The target is the C-terminal domain of an Activator of Hsp90 ATPase homologue 1/2-like protein from Bacillales. Its site combines a largely hydrophobic helical surface with neighbouring strands and loops that carry charged side chains.

Target sequence: MEDISVYRYEDVIHAPIDLVFKYVDDDEKIKLWNTMLIENIYDNEENKPIPQPGTKFVTVQKLDKKIIKIDSELIEYEAPYKVVMHSHSKEGLSISRYLLSREHDGTRLIVEASLIPSSLFYKLTTKLLGWTAKFVFEEQYQNLKKYVENEADDD

The starting design is an 80-residue minibinder that meets the site with two helices: NKEELLAEIIALLIIIVSLTKDVMSEIKEFDDDDDDDDDEEKKKELKKKIKDFYFDARDKFEEIDELFEKIKEEEDDDDD

Predicted structure:
Amino acid sequence: MEDISVYRYEDVIHAPIDLVFKYVDDDEKIKLWNTMLIENIYDNEENKPIPQPGTKFVTVQKLDKKIIKIDSELIEYEAPYKVVMHSHSKEGLSISRYLLSREHDGTRLIVEASLIPSSLFYKLTTKLLGWTAKFVFEEQYQNLKKYVENEADDD
Amino acid sequence: NKEELLAEIIALLIIIVSLTKDVMSEIKEFDDDDDDDDDEEKKKELKKKIKDFYFDARDKFEEIDELFEKIKEEEDDDDD
Repeated sequence: MEDISVYRYEDVIHAPIDLVFKYVDDDEKIKLWNTMLIENIYDNEENKPIPQPGTKFVTVQKLDKKIIKIDSELIEYEAPYKVVMHSHSKEGLSISRYLLSREHDGTRLIVEASLIPSSLFYKLTTKLLGWTAKFVFEEQYQNLKKYVENEADDD
Repeated sequence: NKEELLAEIIALLIIIVSLTKDVMSEIKEFDDDDDDDDDEEKKKELKKKIKDFYFDARDKFEEIDELFEKIKEEEDDDDD
């Protein structure tokens, strides 16, 4: 089934690329700006420090009043430029892409969220609710920008 | 039975329509005030209401999906 673009964020963050990448890669940094992320649970603690394609984990999130656990997999990892993750749920296959590039005044961050729906029902509901997705996610990435730029200024 | 399950689905759709009308009314009221982007508190509250709508509507759609699955199960039982 075709993928549906759910959300796209693009902005220039006034900070070095390695610092911006840390805020999309390091779970403890992500928790600063992502209010929905509780934790990522990895199968093997001894091997967890080095991310690589194929790394599987369970993402634990608080979505409003519910706590959900999502089976996730790291698909692409090219520090400090690119991270792609897949997550599996009843709605289908969620794809999250983080793309970074250097700009003269900072780092361009592109975030793309899409869904390959599991059924026509979830395809329709995703399209009907799509206009609201920016209000769920944009504030989070604006928080990311704020935290990263504050850390960059403190240096 | 199937009729009861269909009635529950219709009730959930009516709730989703009501939630949609409420959030659209909030958006229209915000735009009609001619009070532009200067009031950050009003923008924050509107964004929160839209976020609440997203999660509430998503929950109702998930309930509808579960009811459709129950209807499929009853159709299989009725064919015995």

Every structure and outcome here is computed, with each effect resting on how a predicted interface is rated rather than on measurement. Each variant makes replacements in the incumbent, the best binder so far, and is compared with it.

Does Glu66→Asp leave the binder's affinity intact?

Prediction: No, affinity actually increases. In the binder's second helix, Glu66 forms a salt bridge with the target's Lys90. Aspartate keeps the charge on a shorter side chain and only grazes that lysine, so the contacts do not explain the gain. This variant becomes the incumbent.

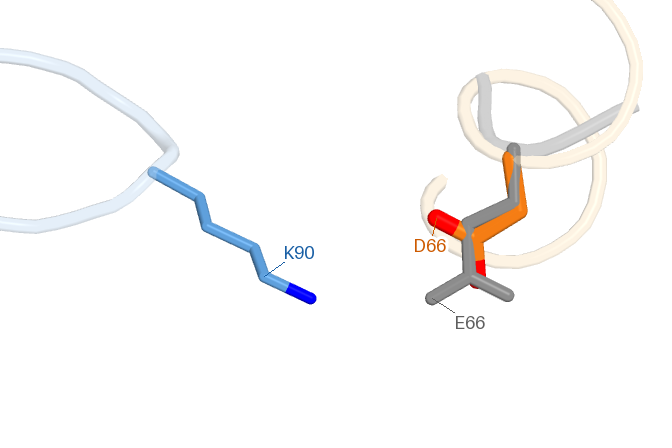
Glu66→Asp beside the target's Lys90, with the old side chain gray, the new one orange and target residues blue. Here and below, any dashes link polar atoms that lie close in one sampled model; some don't hold up in repeat predictions, and the text doesn't count them.

What is your call on Asp31→Leu + Asp52→Ser: keep, cut, or indifferent?

Prediction: Indifferent; binding is flat. Position 31, in the first helix, has no steady target contact either way. Serine at 52 removes a negative charge near the target's Asp64, but any relief of repulsion brings no net benefit. The incumbent stays.

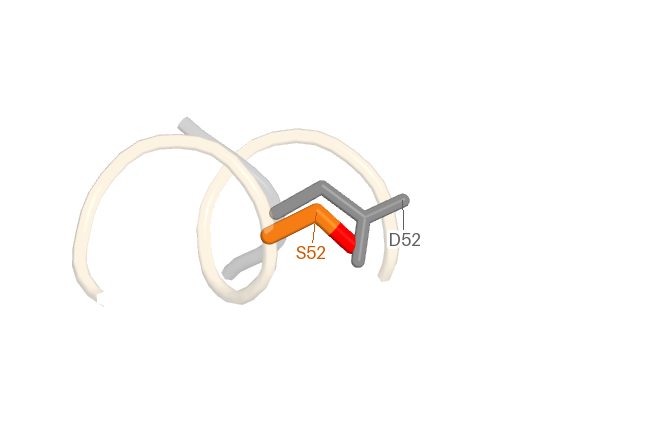
Asp52→Ser, with no target residue near enough to draw.

Would you estimate that Tyr54→Glu + Phe55→Ile improves, impairs, or maintains binding?

Prediction: It likely impairs binding severely. In the second helix, Tyr54 lies against the target's Leu129, Thr132 and Val136, while glutamate reaches only Thr132. Phe55 meets the target's Leu63 and Asp64, while isoleucine keeps only Asp64. Lost aromatic packing and a charge on a hydrophobic surface are plausible causes, though the replacements' shares cannot be separated.

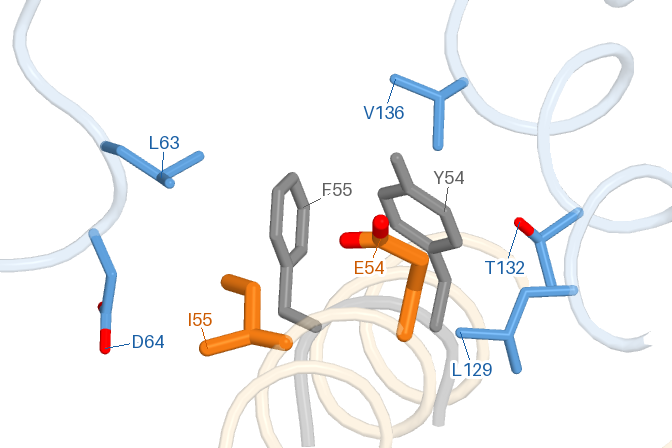
Tyr54→Glu + Phe55→Ile with the target's Leu63, Asp64, Leu129, Thr132 and Val136.

In what direction, if any, would Asp52→Ser + Glu62→Arg + Phe68→Met move binding?

Prediction: Upward. The charge reversal at 62 trades a salt bridge with the target's Lys66 for packing and a salt bridge with its Glu91. Flexible Met68 rests on the target's Phe121, where the incumbent's Phe68 has no steady contact, and Ser52 again removes a charge near the target's Asp64. Any of these may contribute, and all three enter the incumbent.

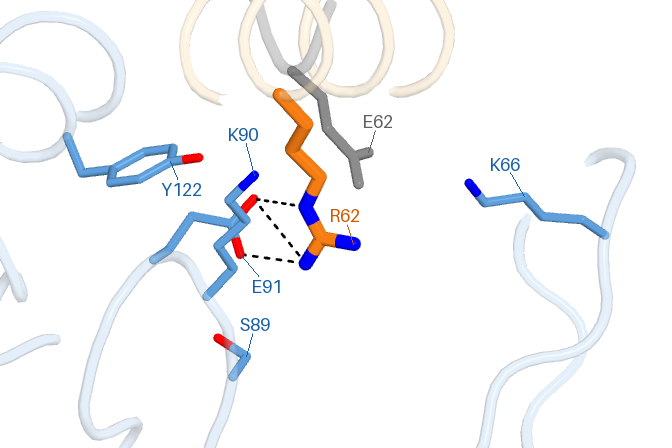
Glu62→Arg among the target's Lys66, Lys90, Glu91 and Tyr122.

Does Phe53→Leu + Ala57→Gly + Arg62→Gln render the binder less effective?

Prediction: No; it is about equally effective. Leu53 keeps the target's Leu129 and Thr132 but loses Trp131, Gly57 has less contact with Leu129, and Gln62 gives up the Glu91 salt bridge. New contacts, from the binder's Tyr54 to the target's Ala133 and Phe137 and from Phe55 to the target's Met36, may compensate. The incumbent is unchanged.

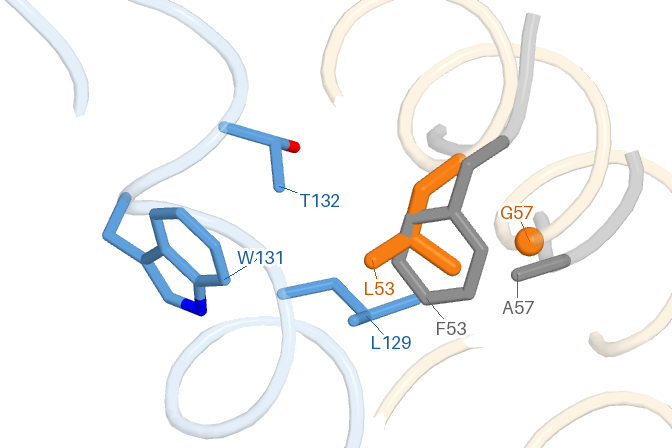
Phe53→Leu + Ala57→Gly facing the target's Leu129, Trp131 and Thr132.

How, does Asp33→Leu fare against the incumbent?

Prediction: It fares about equally. Neither side chain at this first-helix position steadily touches the target. Elsewhere, the binder's Ile27 and Phe30 gain the target's Phe135 while Ile50 and Phe53 lose its Trp131, a reshuffle with no net advantage. The replacement is not kept.

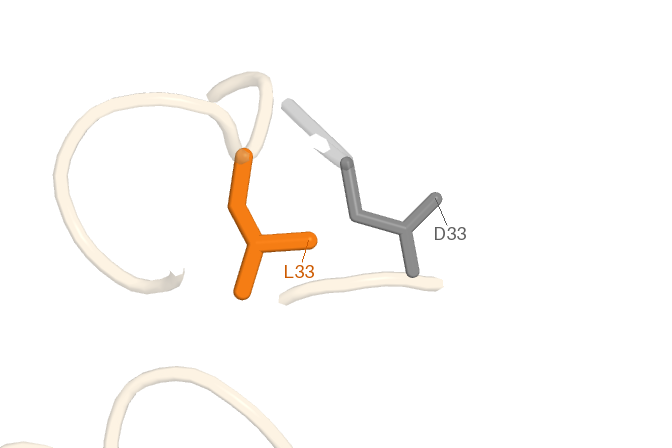
Asp33→Leu, with the old binder laid onto the new pose and no target residue near enough to draw.

Does Ile50→Ala + Ser52→Tyr + Ile64→Met leave affinity intact?

Prediction: No, affinity drops sharply. In the second helix, Ile50 spans the target's Trp131, Thr132 and Phe135, whereas little alanine retains only Phe135. Tyr52 presses against the target's Asp64, and the binder's Met64 keeps isoleucine's contact with the target's Phe121. The lost bulk at 50 is a reasonable suspect, but it is not tested alone.

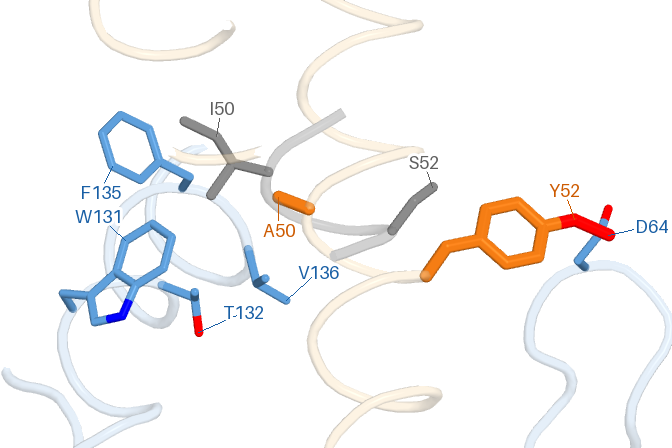
Ile50→Ala + Ser52→Tyr with the target's Asp64, Trp131, Thr132 and Phe135.

Keep, cut, or indifferent: what is your call on Val23→Ile + Lys51→Val?

Prediction: Keep; binding improves. In the first helix, Ile23 meets the target's Trp131 as valine does, with an extra carbon. In the second, Lys51 lies across the target's Phe135 and Val136, while valine touches only Val136. A better hydrophobic fit, or removing a charge from a nonpolar patch, could explain the gain. Both replacements join the incumbent.

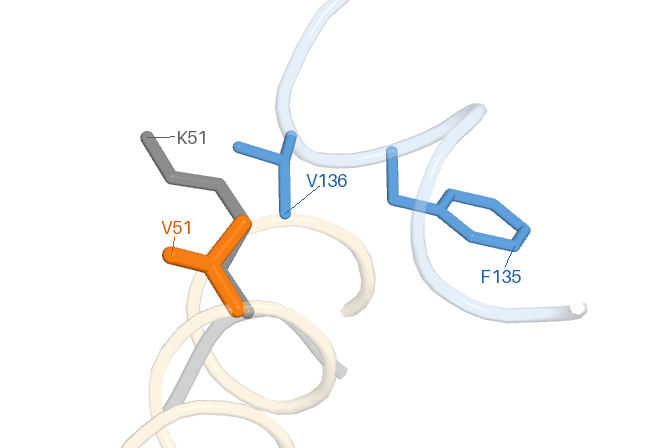
Lys51→Val beside the target's Phe135 and Val136.

Is Glu26→Tyr + Phe61→Met + Arg62→Val likely to improve, impair, or maintain binding?

Prediction: It likely impairs binding greatly. Position 26 stays clear of the target. Met61, in the second helix, touches the target's Phe121, Thr125 and Leu129 as phenylalanine does, but lacks its rigid ring. Val62 loses the Glu91 salt bridge, and the binder's Ile50 and Phe53 slip off Trp131. Since the Gln62 variant tolerates losing that bridge, suspicion leans toward position 61, without proof.

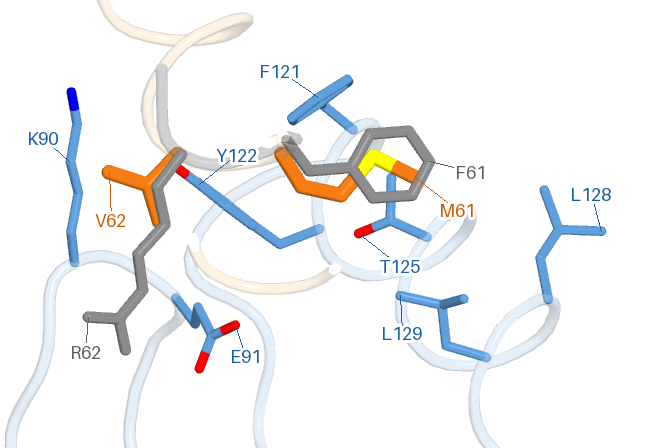
Phe61→Met + Arg62→Val with the target's Lys90, Glu91, Phe121, Thr125 and Leu129.

Which way, if any, would Phe61→Val alone move binding?

Prediction: Downward. Valine keeps the target's Phe121 and Thr125 and picks up Tyr122, but no longer reaches Leu129. This single replacement shows that position 61 matters in the model, probably because a broad ring fills the hydrophobic patch better than a short, branched side chain. Phe61 stays.

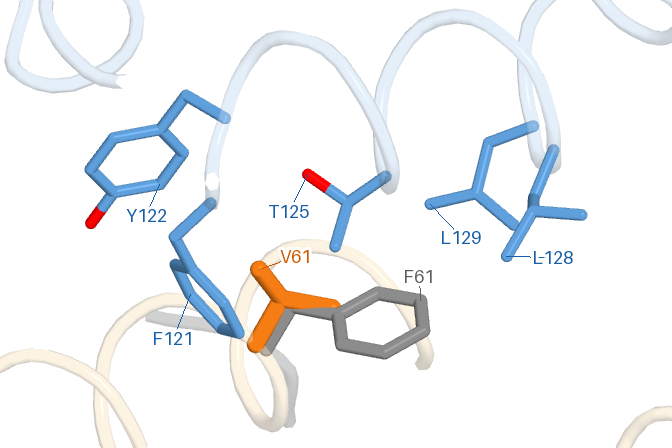
Phe61→Val facing the target's Phe121, Tyr122, Thr125, Leu128 and Leu129.

Does Met24→Gln make the binder less effective?

Prediction: No; it is about equally effective. From the first helix, Met24 leans on the target's Trp131, while polar glutamine makes no steady contact. Several other binder residues meet that tryptophan, which may be why this one is dispensable. The incumbent keeps methionine.

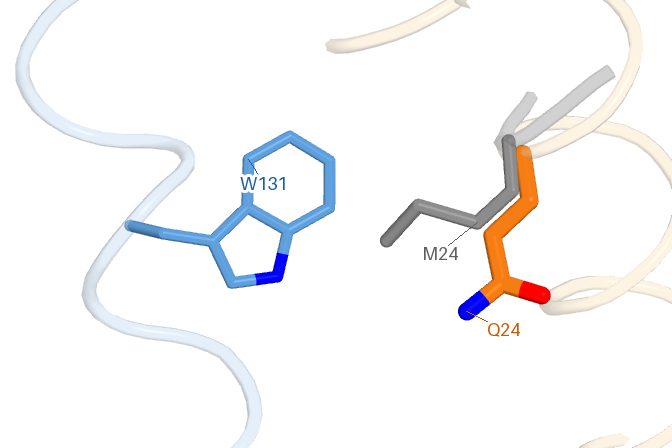
Met24→Gln near the target's Trp131.

Could you say briefly how Asp65→Gly compares with the incumbent?

Prediction: It fares about equally. Asp65, in the second helix, sits against the target's Phe121 and Tyr122 and hydrogen-bonds to the latter. Glycine only brushes them. The bond apparently adds little, perhaps because water can satisfy the same groups. The incumbent stands.

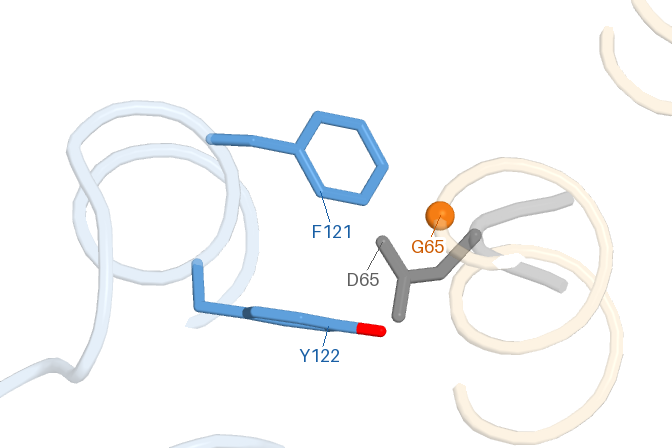
Asp65→Gly beside the target's Phe121 and Tyr122.

Does Ile27→Val + Lys70→Met leave affinity intact?

Prediction: Yes, affinity is essentially intact. Shortening Ile27 leaves only a glancing contact with the target's Trp131, and position 70 has no steady contact before or after. Again, a first-helix contact with the tryptophan can weaken at little apparent cost. Neither replacement is adopted.

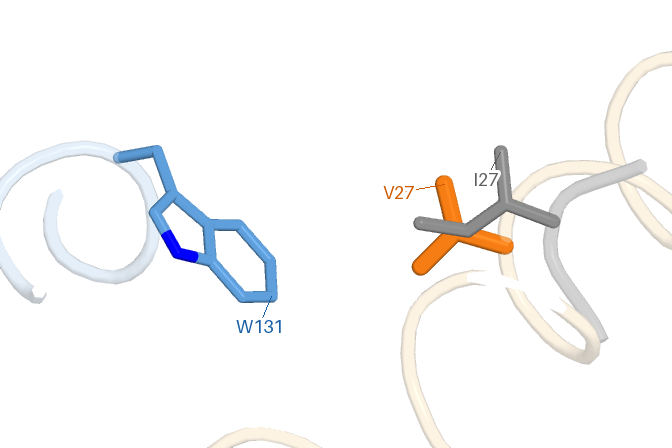
Ile27→Val near the target's Trp131.

What is your call on Asp66→Arg + Met68→Arg: keep, cut, or indifferent?

Prediction: Indifferent; binding is flat. In the current incumbent, Asp66 forms a salt bridge with the target's Lys90, which arginine abandons. Arg68 still rests on the target's Phe121, plausibly through its long aliphatic stem. The binder's Val51 and Phe55 gain the target's Leu63 and Lys66, respectively, which may offset the loss. The incumbent remains.

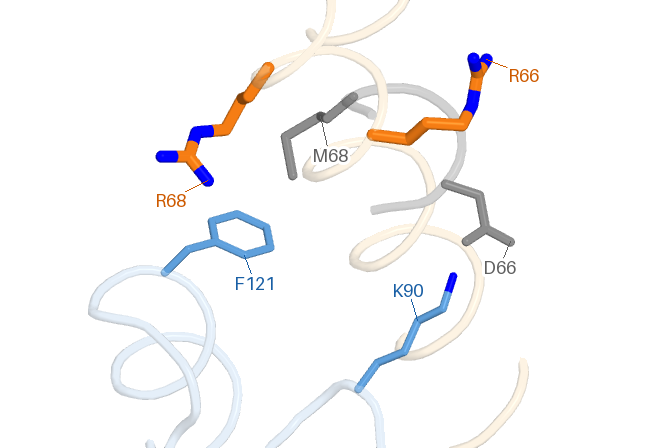
Asp66→Arg + Met68→Arg with the target's Lys90 and Phe121.

Would you expect Met24→Gln + Phe53→Leu + Phe61→Lys to improve, impair, or maintain binding?

Prediction: It likely impairs binding severely. The model cannot place this binder reliably, so its new contacts are unknown. The original residues cover the target's surface from Phe121 to Thr132. Gln24 and Leu53 each appear in a tolerated variant, which points toward the charged lysine at 61, although the combination could also matter.

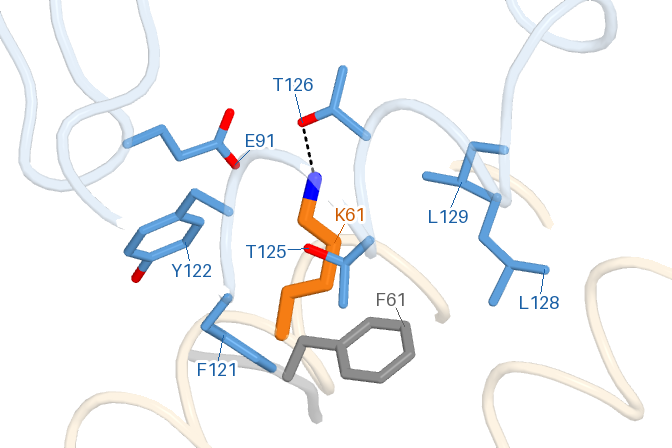
Phe61→Lys with the target's Glu91, Phe121, Thr125 and Leu129.

In what direction, if any, would Phe53→Leu + Phe55→Trp + Ile64→Pro move binding?

Prediction: Steeply downward. Again no trustworthy arrangement emerges. Proline replaces an isoleucine that meets the target's Phe121 and, lacking a backbone amide hydrogen, may disrupt the second helix. Tryptophan could also crowd the target's Leu63 and Asp64, where Phe55 fits, while Leu53 offers Trp131 less surface. None can be singled out.

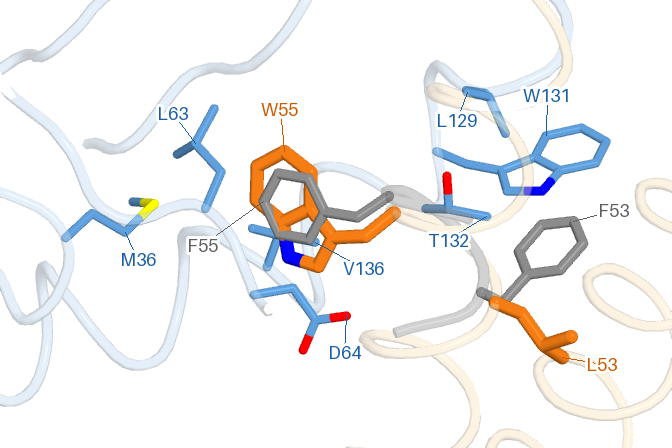
Phe53→Leu + Phe55→Trp with the target's Leu63, Asp64, Leu129, Trp131 and Thr132.

Does Asp39→Asn render the binder less effective?

Prediction: No; it is about equally effective. Position 39 lies in the binder's acidic loop and has no steady target contact in either form, so its charge probably matters little. The incumbent is retained.

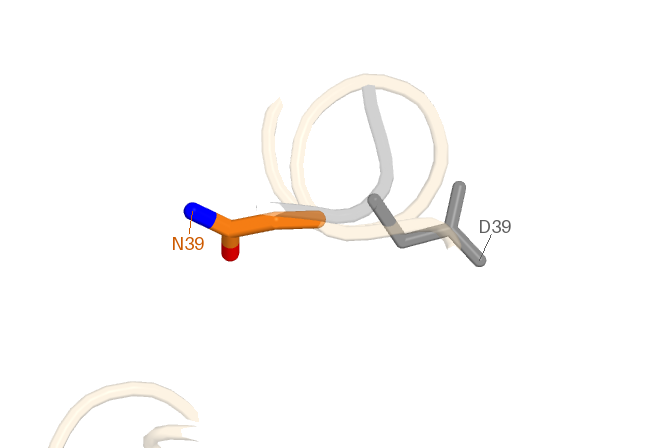
Asp39→Asn, with the old binder laid onto the new pose and no target residue near enough to draw.

How, briefly, does Glu40→Lys fare against the incumbent?

Prediction: It fares about equally. At the start of the second helix, neither glutamate nor lysine engages the target, which presumably explains why even a charge reversal goes unnoticed. It is not carried forward.

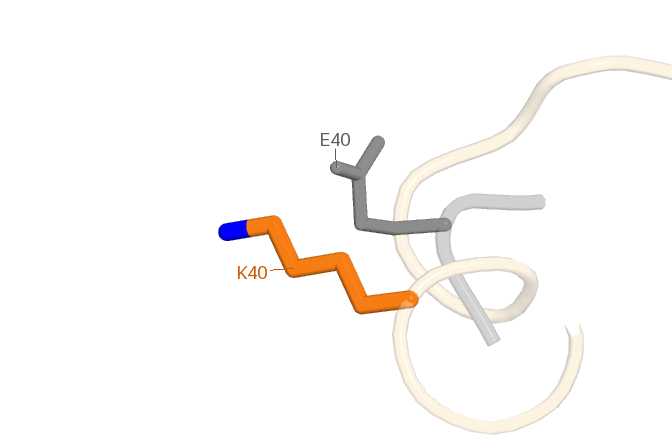
Glu40→Lys, with no target residue near enough to draw.

Does Phe61→Lys + Arg62→Asn leave affinity intact?

Prediction: No, affinity drops sharply. Lys61 forms a salt bridge with the target's Glu91 and keeps Phe121 and Thr125, but loses Leu129. Asn62 exchanges arginine's Glu91 bridge for a hydrogen bond to the target's Tyr122. The binder's Tyr54 also leaves Leu129, and Ile50 and Phe53 leave Trp131. The new polar contacts seem a poor substitute for hydrophobic packing.

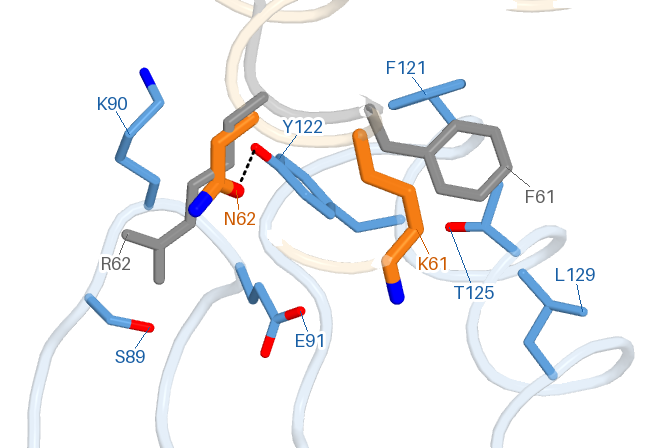
Phe61→Lys + Arg62→Asn with the target's Lys90, Glu91, Phe121, Tyr122 and Leu129.

The best design overall carries Val23→Ile + Lys51→Val + Asp52→Ser + Glu62→Arg + Glu66→Asp + Phe68→Met. Its interface is confidently modelled, and it is predicted to bind far better than the starting design.

Final sequence: NKEELLAEIIALLIIIVSLTKDIMSEIKEFDDDDDDDDDEEKKKELKKKIVSFYFDARDKFREIDDLMEKIKEEEDDDDD

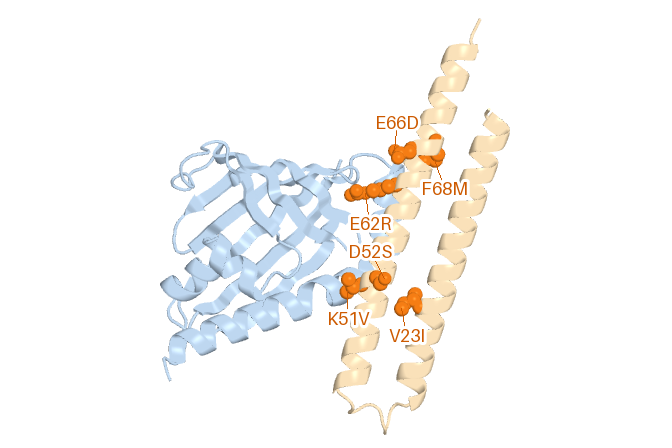
The final complex, with the target pale blue, the binder pale orange and side chains that differ from the start as orange spheres.

What, then, does this target want from a binder? The predictions favor an unbroken helix laying large hydrophobic side chains along the target's surface from Phe121 to Val136. The clearest case is the binder's Phe61, against the target's Phe121, Thr125 and Leu129: every variant replacing it fares worse. On evidence from combined replacements, they also favor a bulky aliphatic residue at 50, aromatics at 54 and 55, and the pairing of Ile23 with Val51.

Around that core, the favored design has Arg62 facing the target's Glu91, a short acidic side chain at 66 near its Lys90, a small neutral residue at 52 and Met68 on its Phe121, though other residues at these positions can appear without a net loss. Positions 24, 27 and 65 look forgiving, and replacements away from the interface offer little. The predictions argue against shrinking the side chains at 50 and 61, putting charge at 54 or 61, and introducing proline into the binding helix.